# Substitutions in a nanobody against interferon a3-like from Simochromis diagramma

The nanobody covered a largely helical surface of its target, interferon a3-like from Simochromis diagramma. This surface was highly polar, with many glutamates set among arginines, glutamines and asparagines.

Target sequence: MPLQDEDKLAFIVQILEEVAALFEEHRSSAPWEENTVENFLNIVNKQAEELRSCIGSHSYTTQKVQRRTEMYFKRLSNEILKKNGYSAEAWETIRNITKDHLSQCGFLVNSLGNAH

Starting nanobody sequence: QVQLQESGGGLVQPGGSLRLSCAASGFTSHLKNVGWFRQAPGKEREFVAASSSSVGSTNYADSVKGRFTISTDNAKNTVYLQMNSLNSGDTAVYYCAATFRYYDLMDLAENYSYWGQGTQVTVSS

Modelled complex:
């Protein structure tokens, strides 16, 4: 069964929040200028806030799903950034993975925008 | 690095009041959920109060409703806990907790990524 529209929105919000947390927690090691990271964080956080307002104060994902997603992003930081010494190459890998997740979020939002 | 530092604890008589502060620093994003937990000697850590900026809501443990008020000053990145009508059951170490993630279950300690070192509140008869 596909997720309900509000469940999909809640999952997208969590992904945006996890991406923001990943970059915030490790930003001192990132190879990009501080302003670049700050602008990216502002964009992602604003999108998460706007989508959250559409689904109200209640999350439609279970605590278990939220925890599983959080652990996935912790593994990204540990297995890619920490194990590779926070190198620019490791950060480029994180950037590519993150870009793919954000692209998937955009696809899901577009599918919700179709009125059938 | 994200750092949380509590202050304002101390010794107070029953019926008295205290205001705890938690200064947060080391980040540029804003915190989504912030909260207070406490641990009395020999007991498990328990939820006290939390606030979410994402949805503009607050949550309180039943034992403190009507007596405690959580608030924030976003300009100072500071979280407060106003504690009124204190009794001996409120004696504990109080911890500030925060996260960049929104969770609707704000009373679960595992939903908070950052923790302060704690401040002692003692209510003596």

Residues are numbered sequentially along each chain, not by an antibody scheme. In the starting design, the binder's CDR1 loop met target E24, R27, N45 and E49, while CDR3 reached target E18, A21, E24, E25, R52, Q66, R67 and E70.

All structures and binding outcomes were computed, and none was checked by experiment. Each mutant was made from and compared with the baseline, the best design up to that point.

## V55→T

V55→T in CDR2 left predicted binding essentially unchanged. The valine had only grazed target R52 and S57, whereas the threonine rested against target Y60. The similarly sized but more polar side chain thus found a new partner without evident benefit, and the starting design remained the baseline.

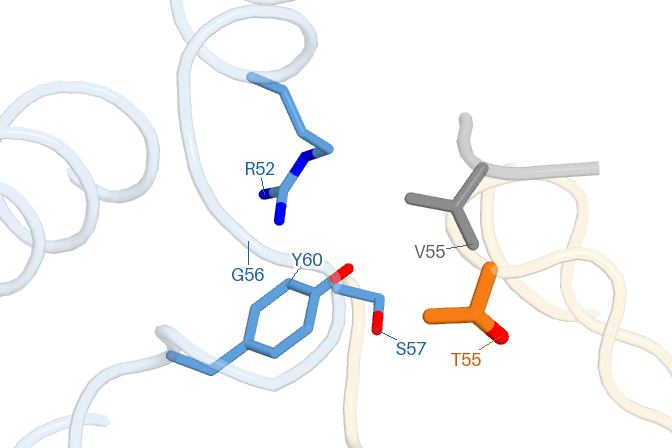
V55→T is shown with the old side chain in gray, the new one in orange, and target R52, G56, S57 and Y60 in blue. In every panel, a dashed line is a polar contact in that particular model; only those that persist from model to model count as bonds in the text.

## Y102→L

Predicted binding was weaker with Y102→L in CDR3. The tyrosine had lain against target R52, a common pairing of an aromatic ring with arginine. The leucine mutant could not be placed reliably on the target, so loss of that pairing was only a possible explanation. Tyrosine was kept.

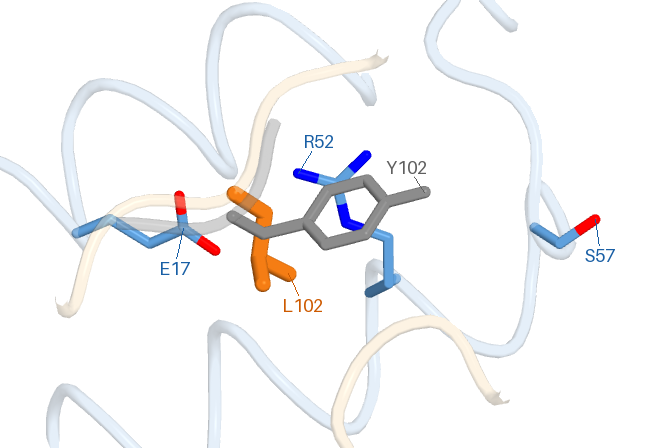
The Y102→L mutant is laid onto the earlier design's pose, beside target E17, R52 and S57.

## H30→K

H30→K in CDR1 made no appreciable difference to predicted binding. The histidine had formed a hydrogen bond with target E49, and the lysine, despite its complementary charge, made only marginal contact with that glutamate. The hydrogen bond therefore appeared dispensable in this design. The substitution was not carried forward.

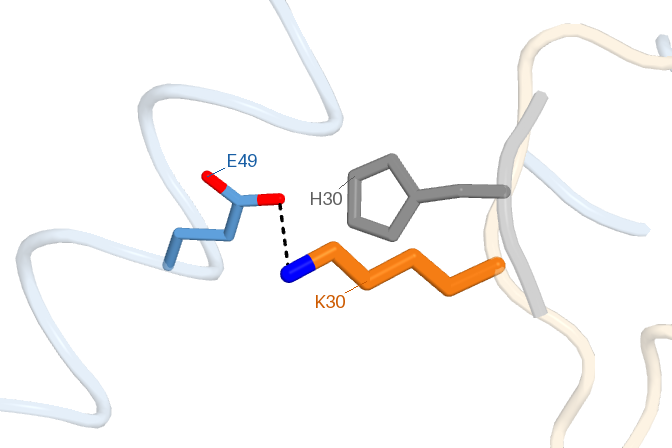
H30→K is shown next to target E49.

## F100→Y

F100→Y in CDR3 was predicted to strengthen binding. The phenylalanine had packed against target E24, and the tyrosine extended this contact to A21 and E25. Tyrosine keeps the ring but adds a polar tip, which plausibly suited a patch lined with carboxylates.

Elsewhere, binder Q1 gained a hydrogen bond to the backbone of target E25, and binder F27 and H30 settled against target R27 and L41, respectively. Binder T28 and S29 lost their backbone hydrogen bonds to target E24, and T28 also lost its bond to target R27. This mutant became the baseline.

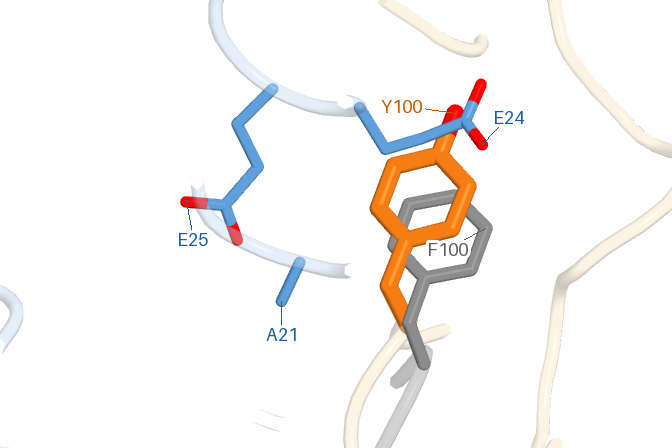
F100→Y is shown with target A21, E24 and E25.

## Y102→S

With Y102→S, predicted binding was stronger. In the baseline, the tyrosine had leaned on target R52 and made a backbone hydrogen bond to target Q66. The serine instead bonded to target E17 through both its backbone and its side chain, a short hydroxyl group being a good donor for a carboxylate.

Binder D104 also gained packing against target Y60, and binder E110 against target R67, suggesting that the smaller residue let CDR3 sit more snugly. S102 joined Y100 in the baseline.

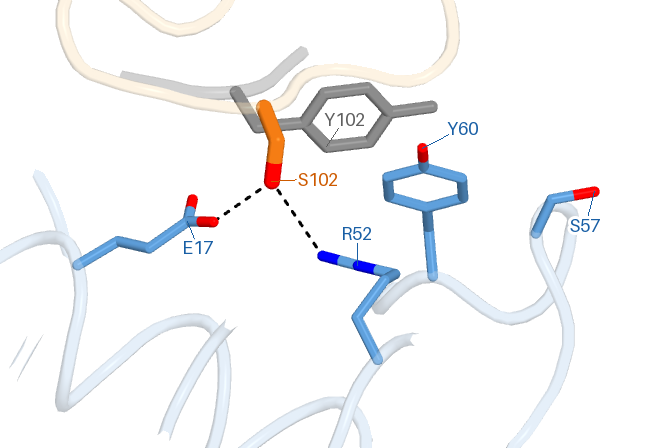
Y102→S is shown among target E17, R52, S57 and Y60.

## L105→P

L105→P in CDR3 was predicted to weaken binding greatly. The leucine had only brushed target Q63, and the proline had no consistent target contact, but the binder shifted position. Binder R101 lost its packing with target E18, binder Y103 its hydrogen bond to target E70, and binder D104 its packing with target Y60. A new hydrogen bond from binder S113 to target E25 did not compensate. Proline restricts the backbone and lacks an amide hydrogen, so it may have distorted the loop. Leucine was retained.

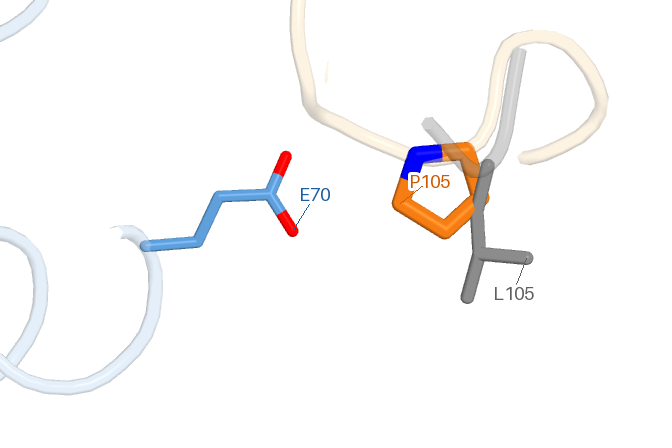
L105→P is shown near target E70, with the old binder laid onto the new pose.

## N111→L

Predicted binding was much weaker after N111→L in CDR3. The asparagine had made a hydrogen bond to target R67, whereas the leucine merely skimmed target E70. Although similar in size, a leucine side chain cannot accept a hydrogen bond from arginine, which probably accounted for some of the loss. The baseline kept N111.

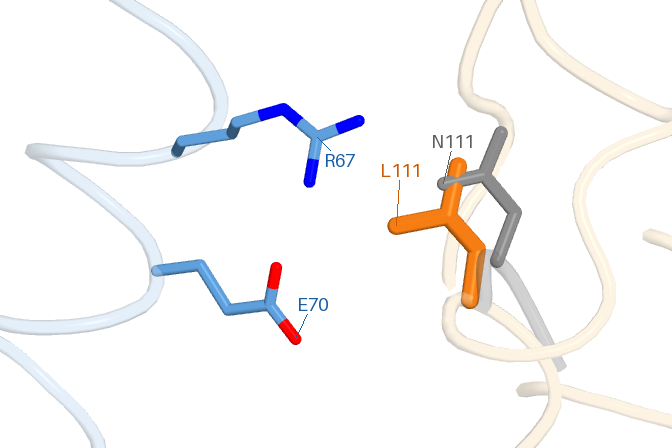
N111→L is shown with target R67 and E70.

## S54→R

The CDR2 substitution S54→R led to far weaker predicted binding. The serine had been in slight contact with target R52. The arginine formed a salt bridge with target E17, but also brought its positive charge close to R52. Repulsion, perhaps with crowding near the site where binder S102 held E17, may have outweighed the new ion pair. The mutant was discarded.

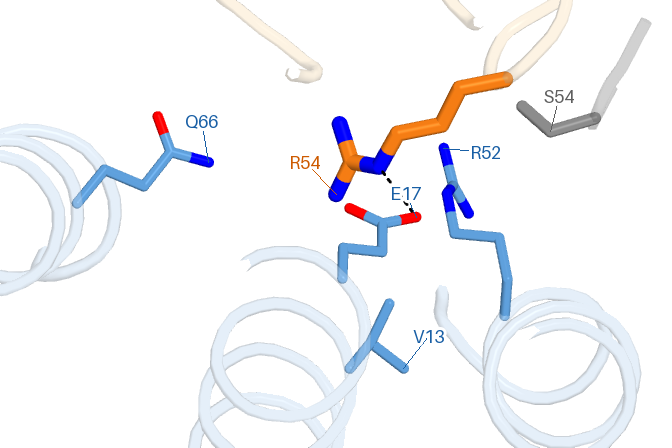
S54→R is shown among target V13, E17, R52 and Q66.

## H30→N

H30→N was predicted to weaken binding. In this baseline, the histidine lay against target L41, N42 and N45 and formed a hydrogen bond with N42. The asparagine instead bonded to target E24 and N45 and packed against E24, while binder Y103 gained contact with target Q14.

The new interactions apparently did not replace the fit of the ring against L41 and N42. Lysine had been tolerated here, but in a design where H30 did not yet occupy that patch. Histidine stayed.

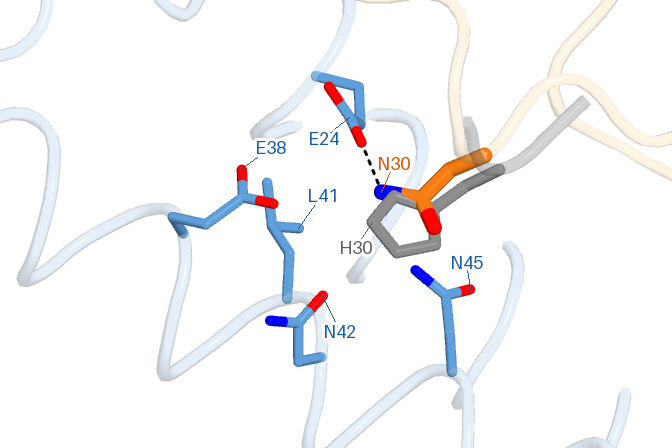
H30→N is shown with target E24, E38, L41, N42 and N45.

## L108→T

L108→T in CDR3 made predicted binding much weaker. The leucine had made only glancing contact with target Q63, and the threonine mutant yielded no dependable model of the complex. So slight a contact did not explain the result, although the leucine may have supported the loop's own fold. The baseline was unchanged.

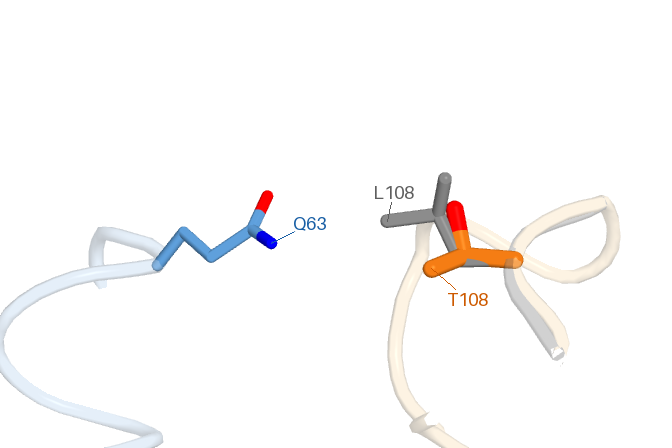
The L108→T mutant is laid onto the earlier design's pose, near target Q63.

## S102→W

Predicted binding was far weaker with S102→W. The serine had engaged target E17 through backbone and side-chain hydrogen bonds, whereas the position of the tryptophan mutant on the target was uncertain. A bulky indole would probably be unable to reproduce that close polar fit. Serine was kept.

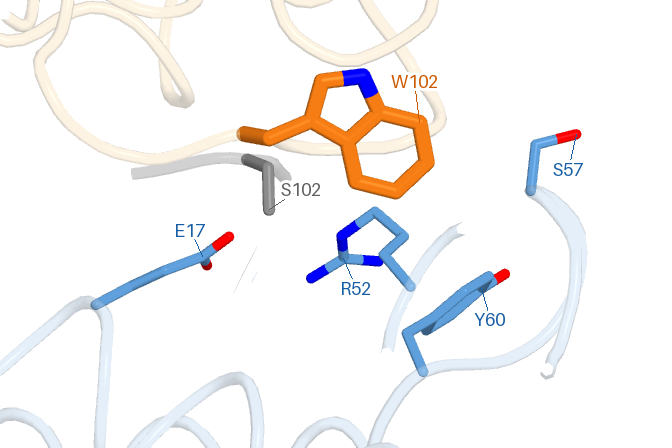
S102→W is shown with target E17, R52, S57 and Y60.

## S29→G

S29→G in CDR1 was predicted to weaken binding sharply. In the baseline, the serine only grazed target E38, and no trustworthy binding arrangement emerged for the glycine mutant. The contacts offered no clear cause, but glycine adds backbone flexibility and could have loosened the loop next to binder H30. The substitution was not adopted.

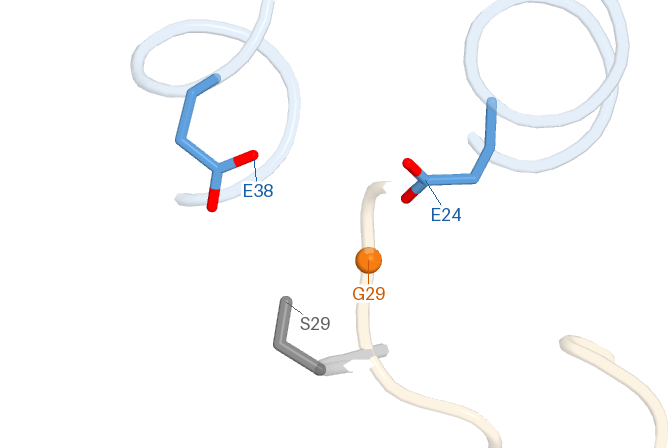
The S29→G mutant is laid onto the earlier design's pose, with target E24 and E38.

## S102→V

S102→V resulted in much weaker predicted binding. It removed the hydroxyl that bonded to target E17, and the mutant could not be positioned with confidence. Because valine is fairly small, bulk alone seemed an insufficient explanation. Leucine, tryptophan and valine all lacked a hydroxyl and gave uncertain complexes, while tyrosine and serine both carried one and made defined contacts. S102 remained in the baseline.

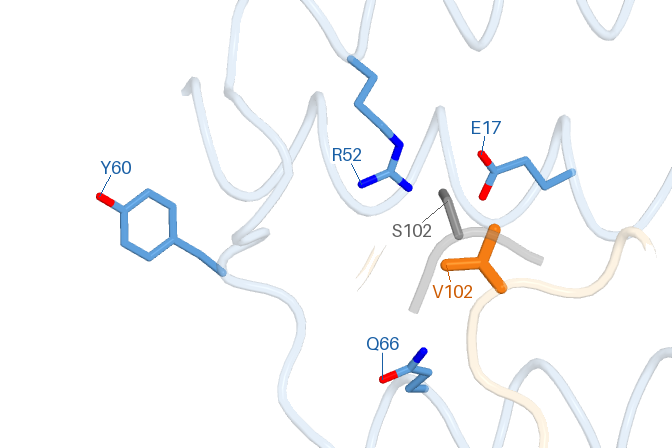
S102→V is shown with target E17, R52, Y60 and Q66.

## F27→W

Predicted binding was stronger with F27→W in CDR1. The phenylalanine had packed against target E24 and R27, and the tryptophan kept both partners while also reaching target E34. The long side chains of glutamate and arginine offer surfaces on which a ring can lie, and the broader indole probably covered more of them. W27 was carried forward with Y100 and S102.

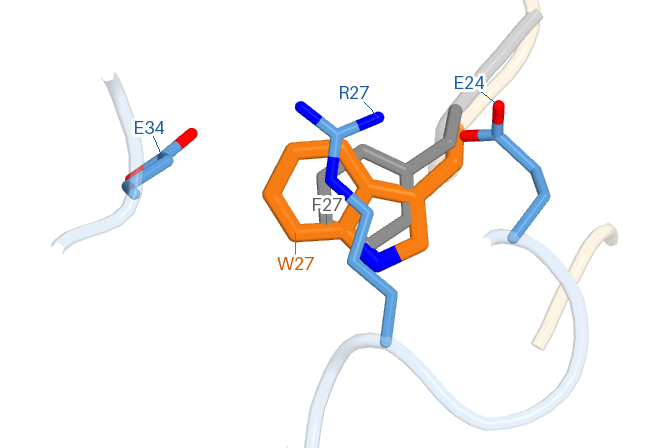
Binder F27→W is shown with target E24, R27 and E34.

## S113→H

S113→H in CDR3 was predicted to weaken binding severely. The serine had lightly contacted target E25, and the histidine made similarly slight contact with target E70. Binder Y100 gained packing against target A21, but binder E110 lost a hydrogen bond to target Q63. The larger side chain may have disturbed the loop, though these modest changes did not account for the size of the loss. Serine was retained.

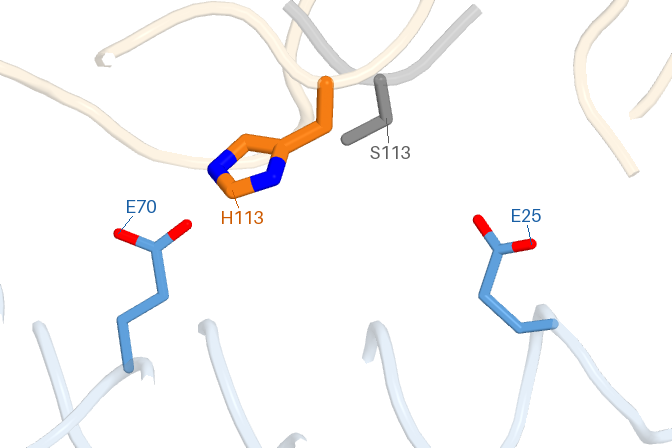
S113→H is shown with target E25 and E70.

## S113→G

With S113→G, predicted binding was weaker. The serine's marginal contact with target E25 disappeared, and the glycine found no stable partner. Binder R101 gained packing against target A21 and E70, and binder S102 gained a backbone hydrogen bond to target Q66. However, binder W27 lost its packing with target E24, and the hydrogen bonds from binder S102 to target R52 and from binder E110 to target Q63 were broken.

Both a larger and a smaller residue thus cost the bond to Q63, suggesting that S113 helped position CDR3. The baseline stood.

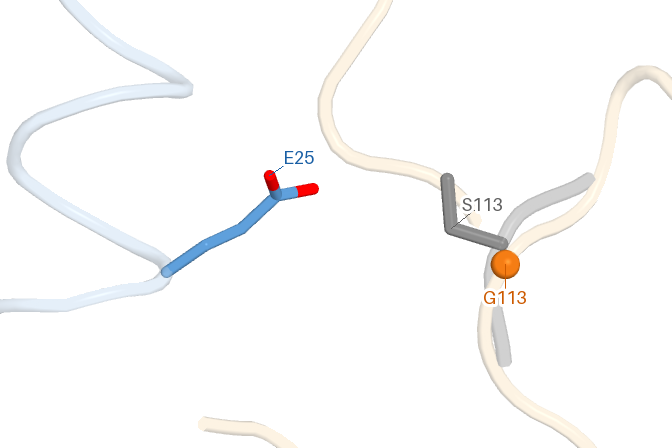
S113→G is shown beside target E25.

## F27→W/F100→Y/Y102→S

The best design overall combined F27→W/F100→Y/Y102→S. Its predicted binding was much stronger than that of the starting nanobody, and its interface was modelled with confidence.

Final nanobody sequence: QVQLQESGGGLVQPGGSLRLSCAASGWTSHLKNVGWFRQAPGKEREFVAASSSSVGSTNYADSVKGRFTISTDNAKNTVYLQMNSLNSGDTAVYYCAATYRSYDLMDLAENYSYWGQGTQVTVSS

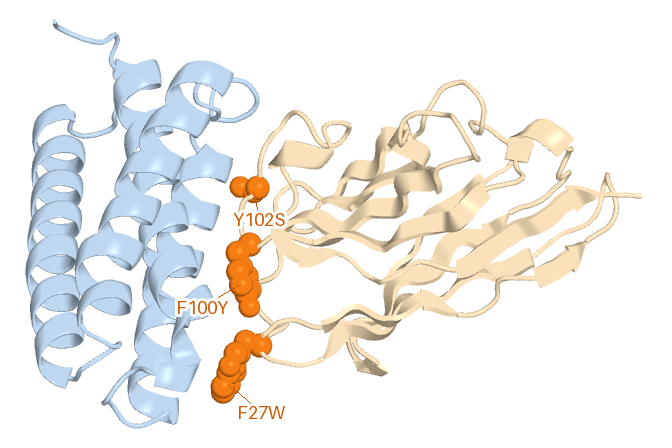
The whole final complex is shown with the target in pale blue, the binder in pale orange, and the side chains of F27→W/F100→Y/Y102→S as orange spheres.

On this target, the predictions favored broad aromatic side chains with some polarity over the acidic patch: binder W27 on target E24, R27 and E34, and binder Y100 on target E24 and E25. At binder position 102 they favored a small hydroxyl side chain, with serine bonding to target E17 and R52. Binder H30 was preferred to asparagine against target L41, N42 and N45, and binder N111 to leucine as a partner for target R67.

Other binder residues carried the interface but were never varied. R101 formed salt bridges with target E18 and E25, and E110 paired with target R67 and bonded to Q63. Y103 lay against target Q66 and E70, and D104 against target Y60. K32 formed a hydrogen bond with target N45, and Q1 with the backbone of target E25.

In the binder, the predictions disfavored hydrophobic replacements for S102 and N111, and an arginine at position 54 beside target R52. They also disfavored proline at 105, glycine at 29 or 113, threonine at 108 and histidine at 113, all at loop positions that had scarcely touched the target but may have held the contacting residues in place.